# Nanobody replacements against a Chryseobacterium endonuclease domain-containing protein

The site on this endonuclease domain-containing protein from Chryseobacterium mixes hydrophobic side chains with histidines and charges of both signs, spread over helices and loops. A nanobody must cover nonpolar surface here without stranding polar groups away from water. All structures and outcomes below are computed, and none has been confirmed by experiment.

Target sequence, possibly a single domain: MIKKKRKLGILSEVLFWKQVRNRNFHHIDFDKQRIFGNYIVDFYVKSLGLVVEIDGESHDSKQEYDLERAKFLENLGLKIFRITDFDVKQNLSVAMNALENFIIEHWSS

Starting nanobody: QVQLQESGGGLVQAGGSLRLSCAASGNIDSLYLMGWYRQAPGKEREFVAAIGSRGSTNYADSVKGRFTISRDNAKNTVYLQMNSLKPEDTAVYYCASGAPEYWGQGTQVTVSS

Folding the sequences together gives this model.
């Protein structure tokens, strides 16, 4: 079993999915829970090589795992955009605007 | 479905200007990311410029300071103002939308020396 944050991110994943499902966010096609190697990413955009991660509670014991995961994804050429669970729940429109800016800055890649 | 139609291409001498337009139609209610790519003969298609719904922009280094992307949301149209044109800018220019996923047919820009 390689799922690491099932319970902590469920509501935020639903809230984010409602923003992007059915091409509702800029006609971009988001996939959820895509597998890369031994890792499951929260959301993925194939045409951009973009991963969107909703980060739950941060624990010091996870830092090496998170660094290795990020290196693996970046070595595949993926761009990682991270949103906190709090921002999805409390500042969703701000988080979605930050995602748009990130996409524009990396659209050429 | 989104449909994109470019216009404004043509022949211009070096140092001149052109303004390209891209009109979007179809399911445009959520059409916020638009931009331009170009392809010269024998070369890969390359990024030129992009604009977001809030006016955020990004440009290829080769066109910064010479090209300006803008949008008119009331007309669902994106513009590329091309100034100080060089022969190296000769290409078919494509409007793009999404990530990008939707493409126009292209408009030819030819810059004579």
């Amino acid at each position: 079993m390689i799922k690491k944050k099932r319970k902590l991110g469920i509501l935020s994943e639903v809230l984010f999915w409602k923003q992007v499902r059915n091409r509702n966010f800029h006609h971009i096609d988001f996939d959820k829970q895509r597998i890369f190697g031994n890792y499951i990413v929260d959301f993925y955009v194939k045409s951009l090589g973009l991963v969107v991660e909703i980060d739950g509670e941060s624990h010091d014991s996870k830092q090496e795992y998170d660094l290795e995961r990020a290196k693996f994804l970046e070595n595949l050429g993926l761009k990682i955009f991270r949103i906190t669970d709090f921002d999805v729940k409390q500042n969703l429109s701000v988080a979605m605007n930050a995602l748009e800016n990130f996409i524009i800055e990396h659209w050429s890649s | 479905q989104v449909q994109l139609q470019e216009s404004g291409g043509g022949l211009v001498q070096a140092g001149g200007s052109l303004r390209l337009s891209c009109a979007a139609s179809g399911n445009i209610d959520s059409l916020y990311l638009m931009g331009w790519y170009r392809q010269a003969p024998g070369k890969e298609r390359e990024f030129v410029a992009a604009i977001g719904s809030r006016g955020s922009t990004n440009y290829a280094d080769s066109v910064k300071g010479r090209f300006t992307i803008s949008r008119d949301n009331a007309k669902n149209t994106v513009y590329l103002q091309m100034n100080s044109l060089k022969p190296e800018d000769t290409a078919v220019y494509y409007c793009a939308s999404g990530a990008p996923e939707y493409w126009g047919q292209g408009t030819q820009v030819t810059v004579s020396s």

Numbering runs sequentially along each chain and follows no antibody scheme. Replacements are always in the binder, and each mutant is compared with the parent, the best design so far.

## E101→K

Binder E101 lies in CDR3, with no assignable contacts because the starting design has no reliable placement on the target. Predicted binding is reduced. The lysine mutant also fails to settle, so contacts cannot explain the difference, and the parent stays.

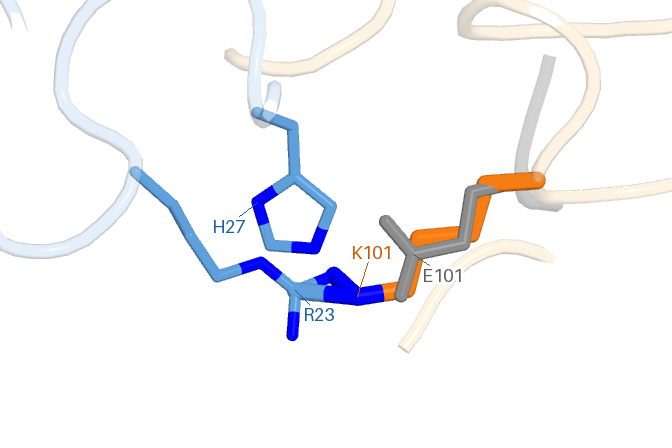
E101→K near target R23 and H27, with the old side chain gray, the new one orange and target residues blue. These views use one predicted model apiece and draw its polar contacts as dashes; the description keeps to bonds found in a majority of the models.

## I28→T/P100→L

Binder I28 in CDR1 and P100 in CDR3 likewise have no defined partners. The modelled interface improves greatly, and this mutant becomes the parent. L100 rests against target L48 and W107, while T28 only grazes target H27. Leucine plausibly supplies a hydrophobic anchor, although the two replacements are not tested apart.

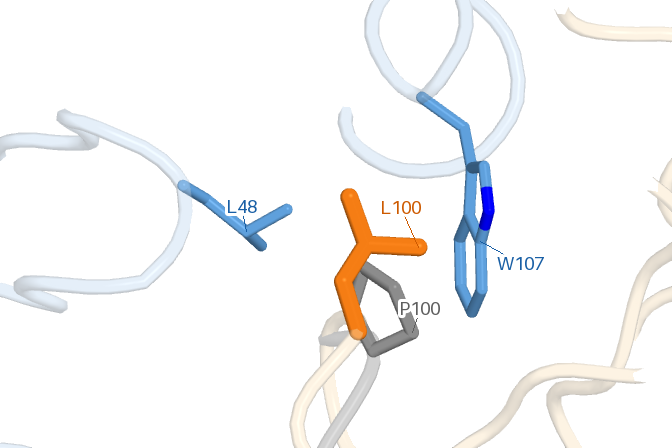
P100→L with target L48 and W107.

## E101→L/Y102→F

In CDR3, E101 forms a salt bridge with target R23 while lying near the like charge of target D29. Binder Y102 leans on target H27 and hydrogen-bonds to it. Predicted binding is sharply reduced. The mutant has no dependable placement, perhaps because it removes both the carboxylate and the hydroxyl serving this polar patch.

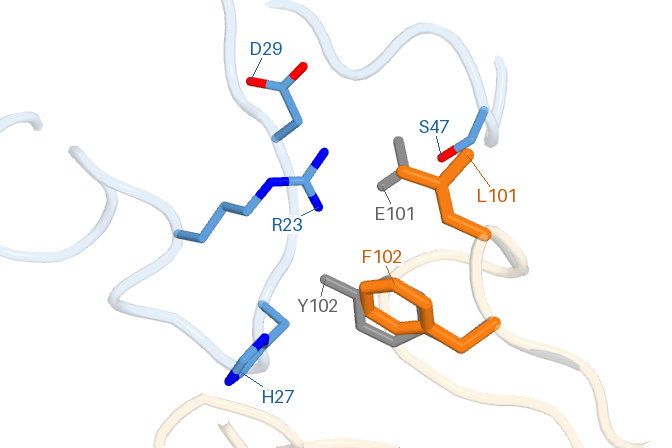
E101→L/Y102→F laid onto the parent's pose, with target R23, H27, D29 and S47.

## G52→L/A99→G

G52 in CDR2 brushes target E100 and I104. A99 in CDR3 contacts target I28 and L48, and its backbone hydrogen-bonds to target S47. The modelled interface deteriorates, so the parent is retained.

The binder shifts, with L52 against target H26, E100 and I104 and G99 only skimming target S47, L48 and W107. Binder D29 and Y32 gain contacts, but binder N27 and S30 lose their hydrogen bonds to the target. The added bulk at 52 may force this rearrangement.

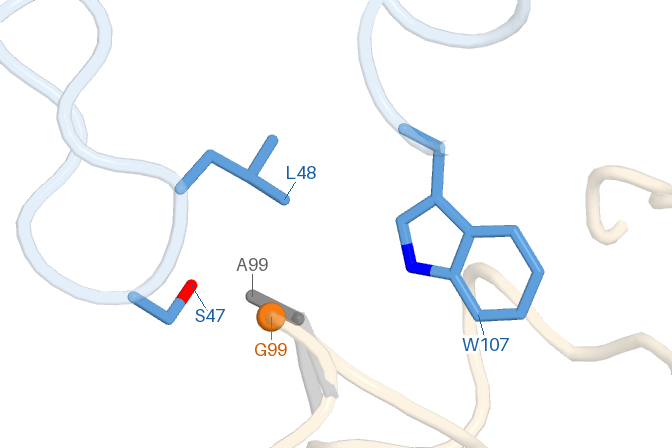
A99→G with target S47, L48 and W107, the old binder laid onto the new pose.

## G35→W/A99→G

Binder G35, at the end of CDR1, makes marginal contact with target W107, and A99 again sits by target I28, L48 and S47. Predicted binding is improved, and both replacements are carried forward.

W35 lies against target I103, and G99 keeps the backbone bond to target S47, though binder L33 and N58 lose contact with target W107 and I104, respectively. Tryptophan probably fills hydrophobic space that glycine leaves empty. Since A99→G appears in both a gain and a loss, its own effect is unresolved.

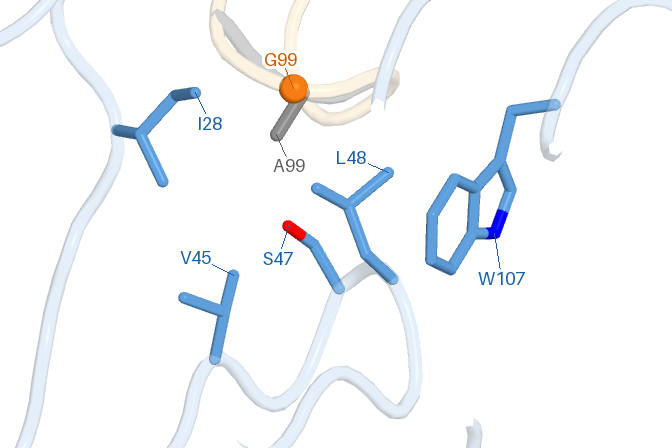
A99→G with target I28, V45, S47, L48 and W107.

## L100→M

In this parent, binder L100 nestles against target L48. With methionine, the modelled interface deteriorates. M100 reaches both L48 and W107 of the target, and binder W35 and E101 gain contacts too, so the contacts do not explain the loss. Leucine, which stays, may benefit from its less flexible, branched shape.

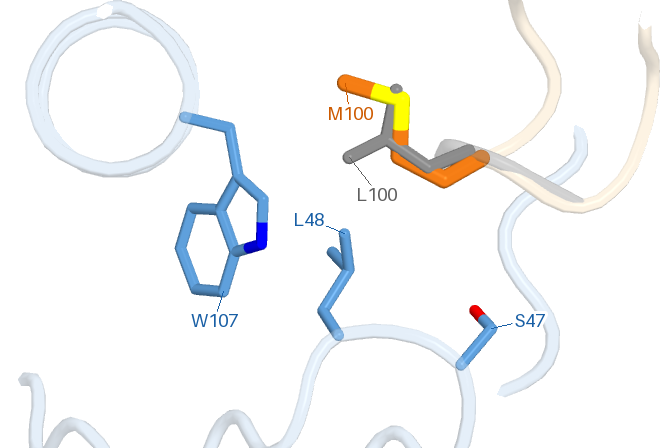
L100→M with target S47, L48 and W107.

## G98→I

G98 in CDR3 lightly meets target H26, H27, I28 and S47. Predicted binding is greatly reduced, and the mutant finds no consistent position. Isoleucine probably lacks room so close to the target, or cannot adopt the backbone shape that glycine allows.

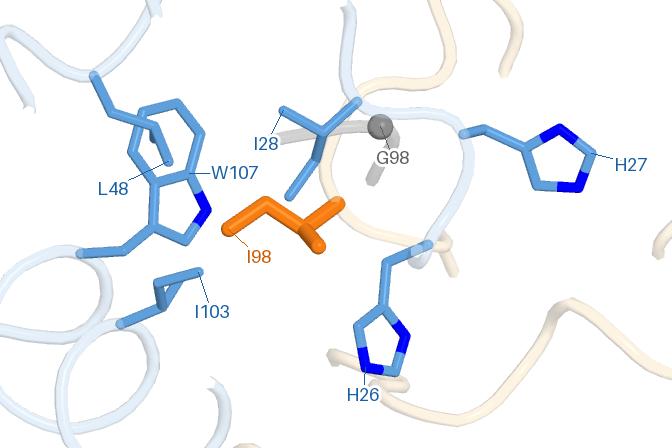
G98→I with target H26, H27, I28, L48, I103 and W107.

## L33→I

L33 in CDR1 sits against target H26, E100 and I104. The modelled interface improves, making this mutant the parent.

I33 keeps those partners and adds target I103 and a backbone hydrogen bond to target H26. Around target H27, binder V2 gains contact, L31 loses it, and binder D29 and Y102 lose hydrogen bonds. Branching nearer the backbone seems to fit better between the target's loop and helix.

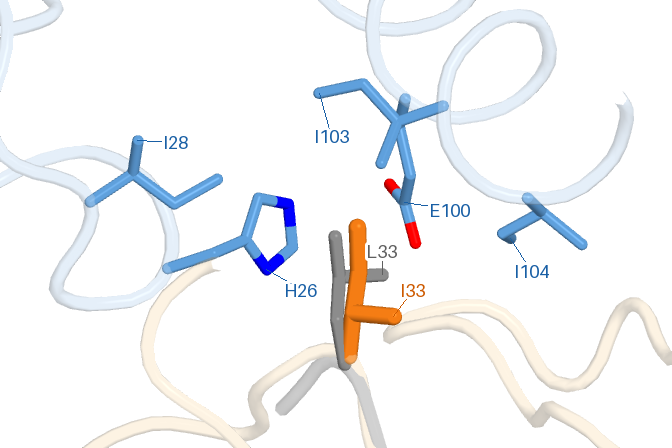
L33→I with target H26, I28, E100, I103 and I104.

## E101→D

Binder E101 is salt-bridged to target R23. Shortening it leaves predicted binding essentially unchanged, and glutamate stays. D101 preserves the bridge but lies near target D29. Binder Y102 gains contact with R23, while binder Y37 and L100 lose their links to target W107. Either acid appears adequate, consistent with the poorer mutants carrying lysine or leucine here.

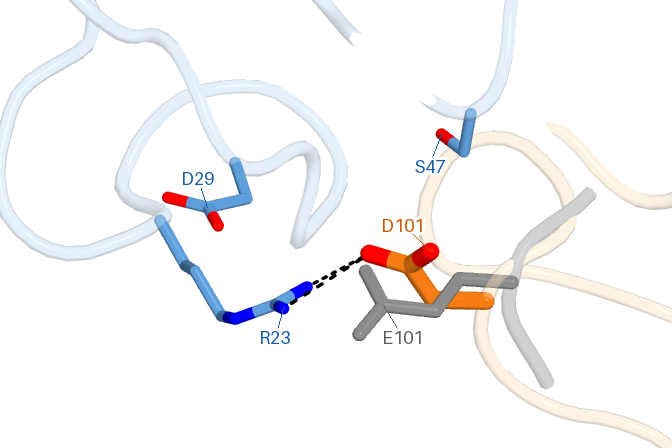
E101→D with target R23, D29 and S47.

## I33→D/N58→L

Binder I33 contacts target H26, E100, I103 and I104, and N58 in CDR2 hydrogen-bonds to the backbone of target I104. The modelled interface deteriorates severely, with no trustworthy placement left. Aspartate would put charge among hydrophobic groups and beside target E100, while leucine cannot make asparagine's side-chain hydrogen bond. Either could contribute.

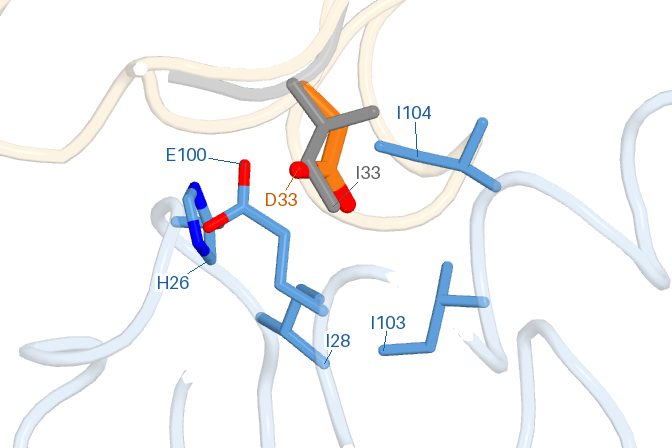
I33→D laid onto the parent's pose, with target H26, I28, E100, I103 and I104.

## I51→L

I51 in CDR2 has only glancing contact with target I104. Predicted binding is about the same, and the parent stands. L51 makes no persistent contact with the target, suggesting that this side chain contributes little to the interface.

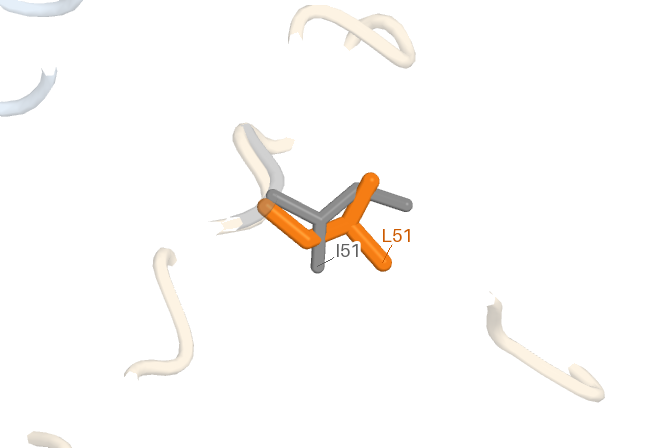
I51→L, with no target residue close enough to be drawn.

## Y102→S

Binder Y102 now hydrogen-bonds to target R23 and rests on target H27. With serine, predicted binding is reduced, so tyrosine stays.

S102 has no lasting partner. Binder V2 and N27 lose packing against target H27, and binder R54 loses its salt bridge to target E100, despite new contacts at binder W35 and E101. Serine is probably too short to replace either the ring or its distant hydroxyl.

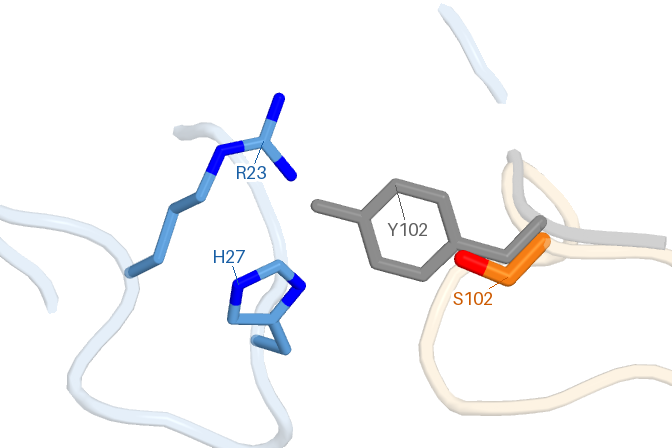
Y102→S with target R23 and H27.

## G52→R/Y102→F

Binder G52 just reaches target E100 and I104, while Y102 engages target R23 and H27. The modelled interface deteriorates markedly.

R52 looks well connected, hydrogen-bonding to target N97 and N101, contacting target I104 and forming a salt bridge with target E100. However, binder I33 and S53 lose their backbone bonds to target H26 and E100, respectively, and I33 leaves target I103. F102 touches R23 and H27 but makes no hydrogen bond. As with leucine, bulk at 52 may displace existing contacts, though the missing hydroxyl could share the blame.

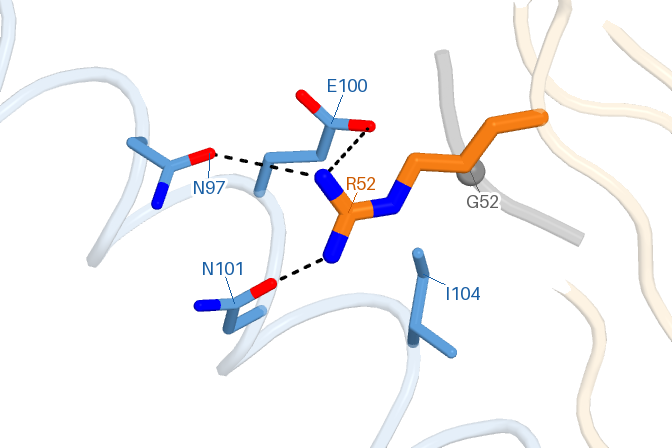
G52→R with target N97, E100, N101 and I104.

## I33→E

Binder I33 lies among target H26, E100, I103 and I104, its backbone bonded to H26. Predicted binding is drastically reduced, and no clear pose emerges. This single replacement supports the earlier suspicion about aspartate: an acid here probably pays for leaving water and is repelled by target E100.

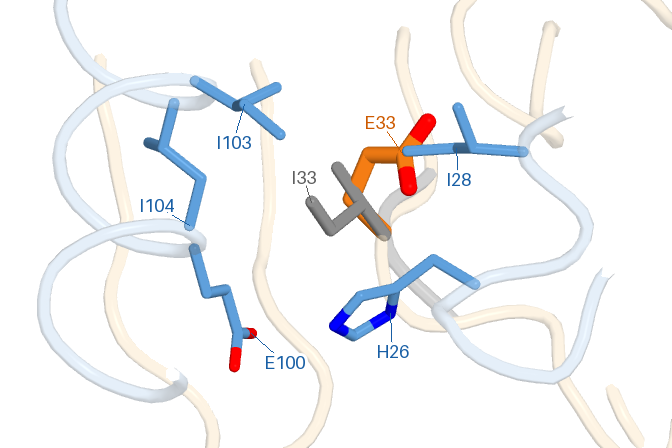
I33→E laid onto the parent's pose, with target H26, I28, E100, I103 and I104.

## N27→Q/G99→F

N27 in CDR1 contacts target H27 and bonds to it through the backbone, while binder G99 makes its backbone bond to target S47. The modelled interface deteriorates steeply, and the placement becomes uncertain. Phenylalanine may overcrowd a spot that accommodates alanine or glycine, but the longer glutamine could also disturb CDR1.

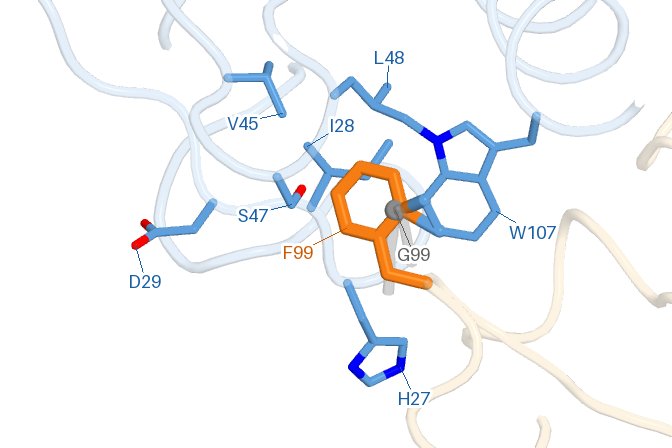
G99→F with target H27, I28, D29, V45, S47, L48 and W107.

## N58→D/G99→E

Binder N58 hydrogen-bonds to the backbone of target I104, and the G99 backbone to target S47. Predicted binding is heavily reduced, again without a settled pose. Aspartate lacks asparagine's side-chain hydrogen-bond donor, and glutamate would bring bulk and charge near target I28 and L48. Their effects cannot be separated.

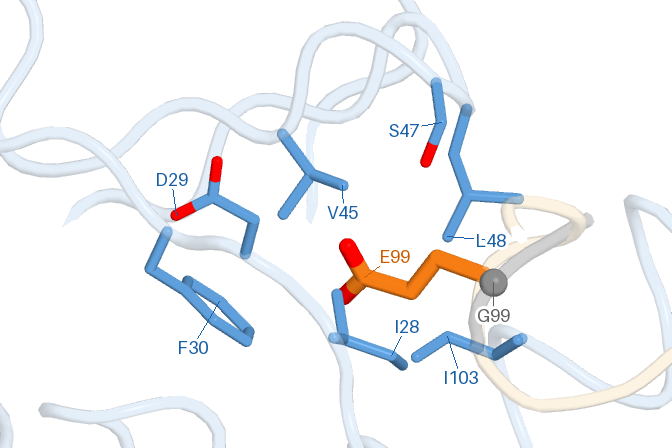
G99→E laid onto the parent's pose, with target I28, D29, F30, V45, S47, L48 and I103.

## What this target wants from a binder

The best design carries I28→T/L33→I/G35→W/A99→G/P100→L. Its interface is confidently modelled, and predicted binding is greatly improved over the start.

Final sequence: QVQLQESGGGLVQAGGSLRLSCAASGNTDSLYIMWWYRQAPGKEREFVAAIGSRGSTNYADSVKGRFTISRDNAKNTVYLQMNSLKPEDTAVYYCASGGLEYWGQGTQVTVSS

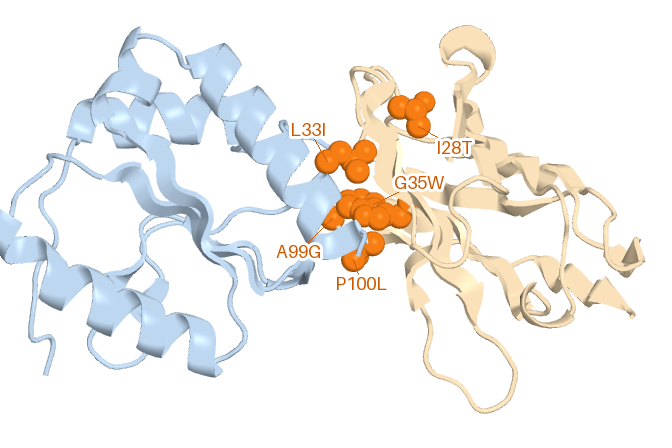
The final complex, with the target pale blue, the binder pale orange and side chains that differ from the start as orange spheres.

The predictions favor a hydrophobic centre, with binder I33 and W35 against target I103 and binder L100 against target L48 and W107. Shape matters, as isoleucine outperforms leucine at 33 and leucine outperforms methionine at 100.

Around that centre, they favor an acid at binder 101 for target R23, tyrosine at 102 for target R23 and H27, and probably asparagine at 58 for the target backbone. Binder N27 and Y32 also hold target H27, S53 and R54 engage target E100, and framework Y37 and F47 meet the target's C-terminal end, though none of these is tested alone.

The predictions argue against acids at binder 33 and bulk at 98. Large side chains at 52 and 99 also look unfavorable, on evidence from paired replacements only. Extra contacts are no guarantee of a better modelled interface, especially when they come at the cost of existing backbone hydrogen bonds.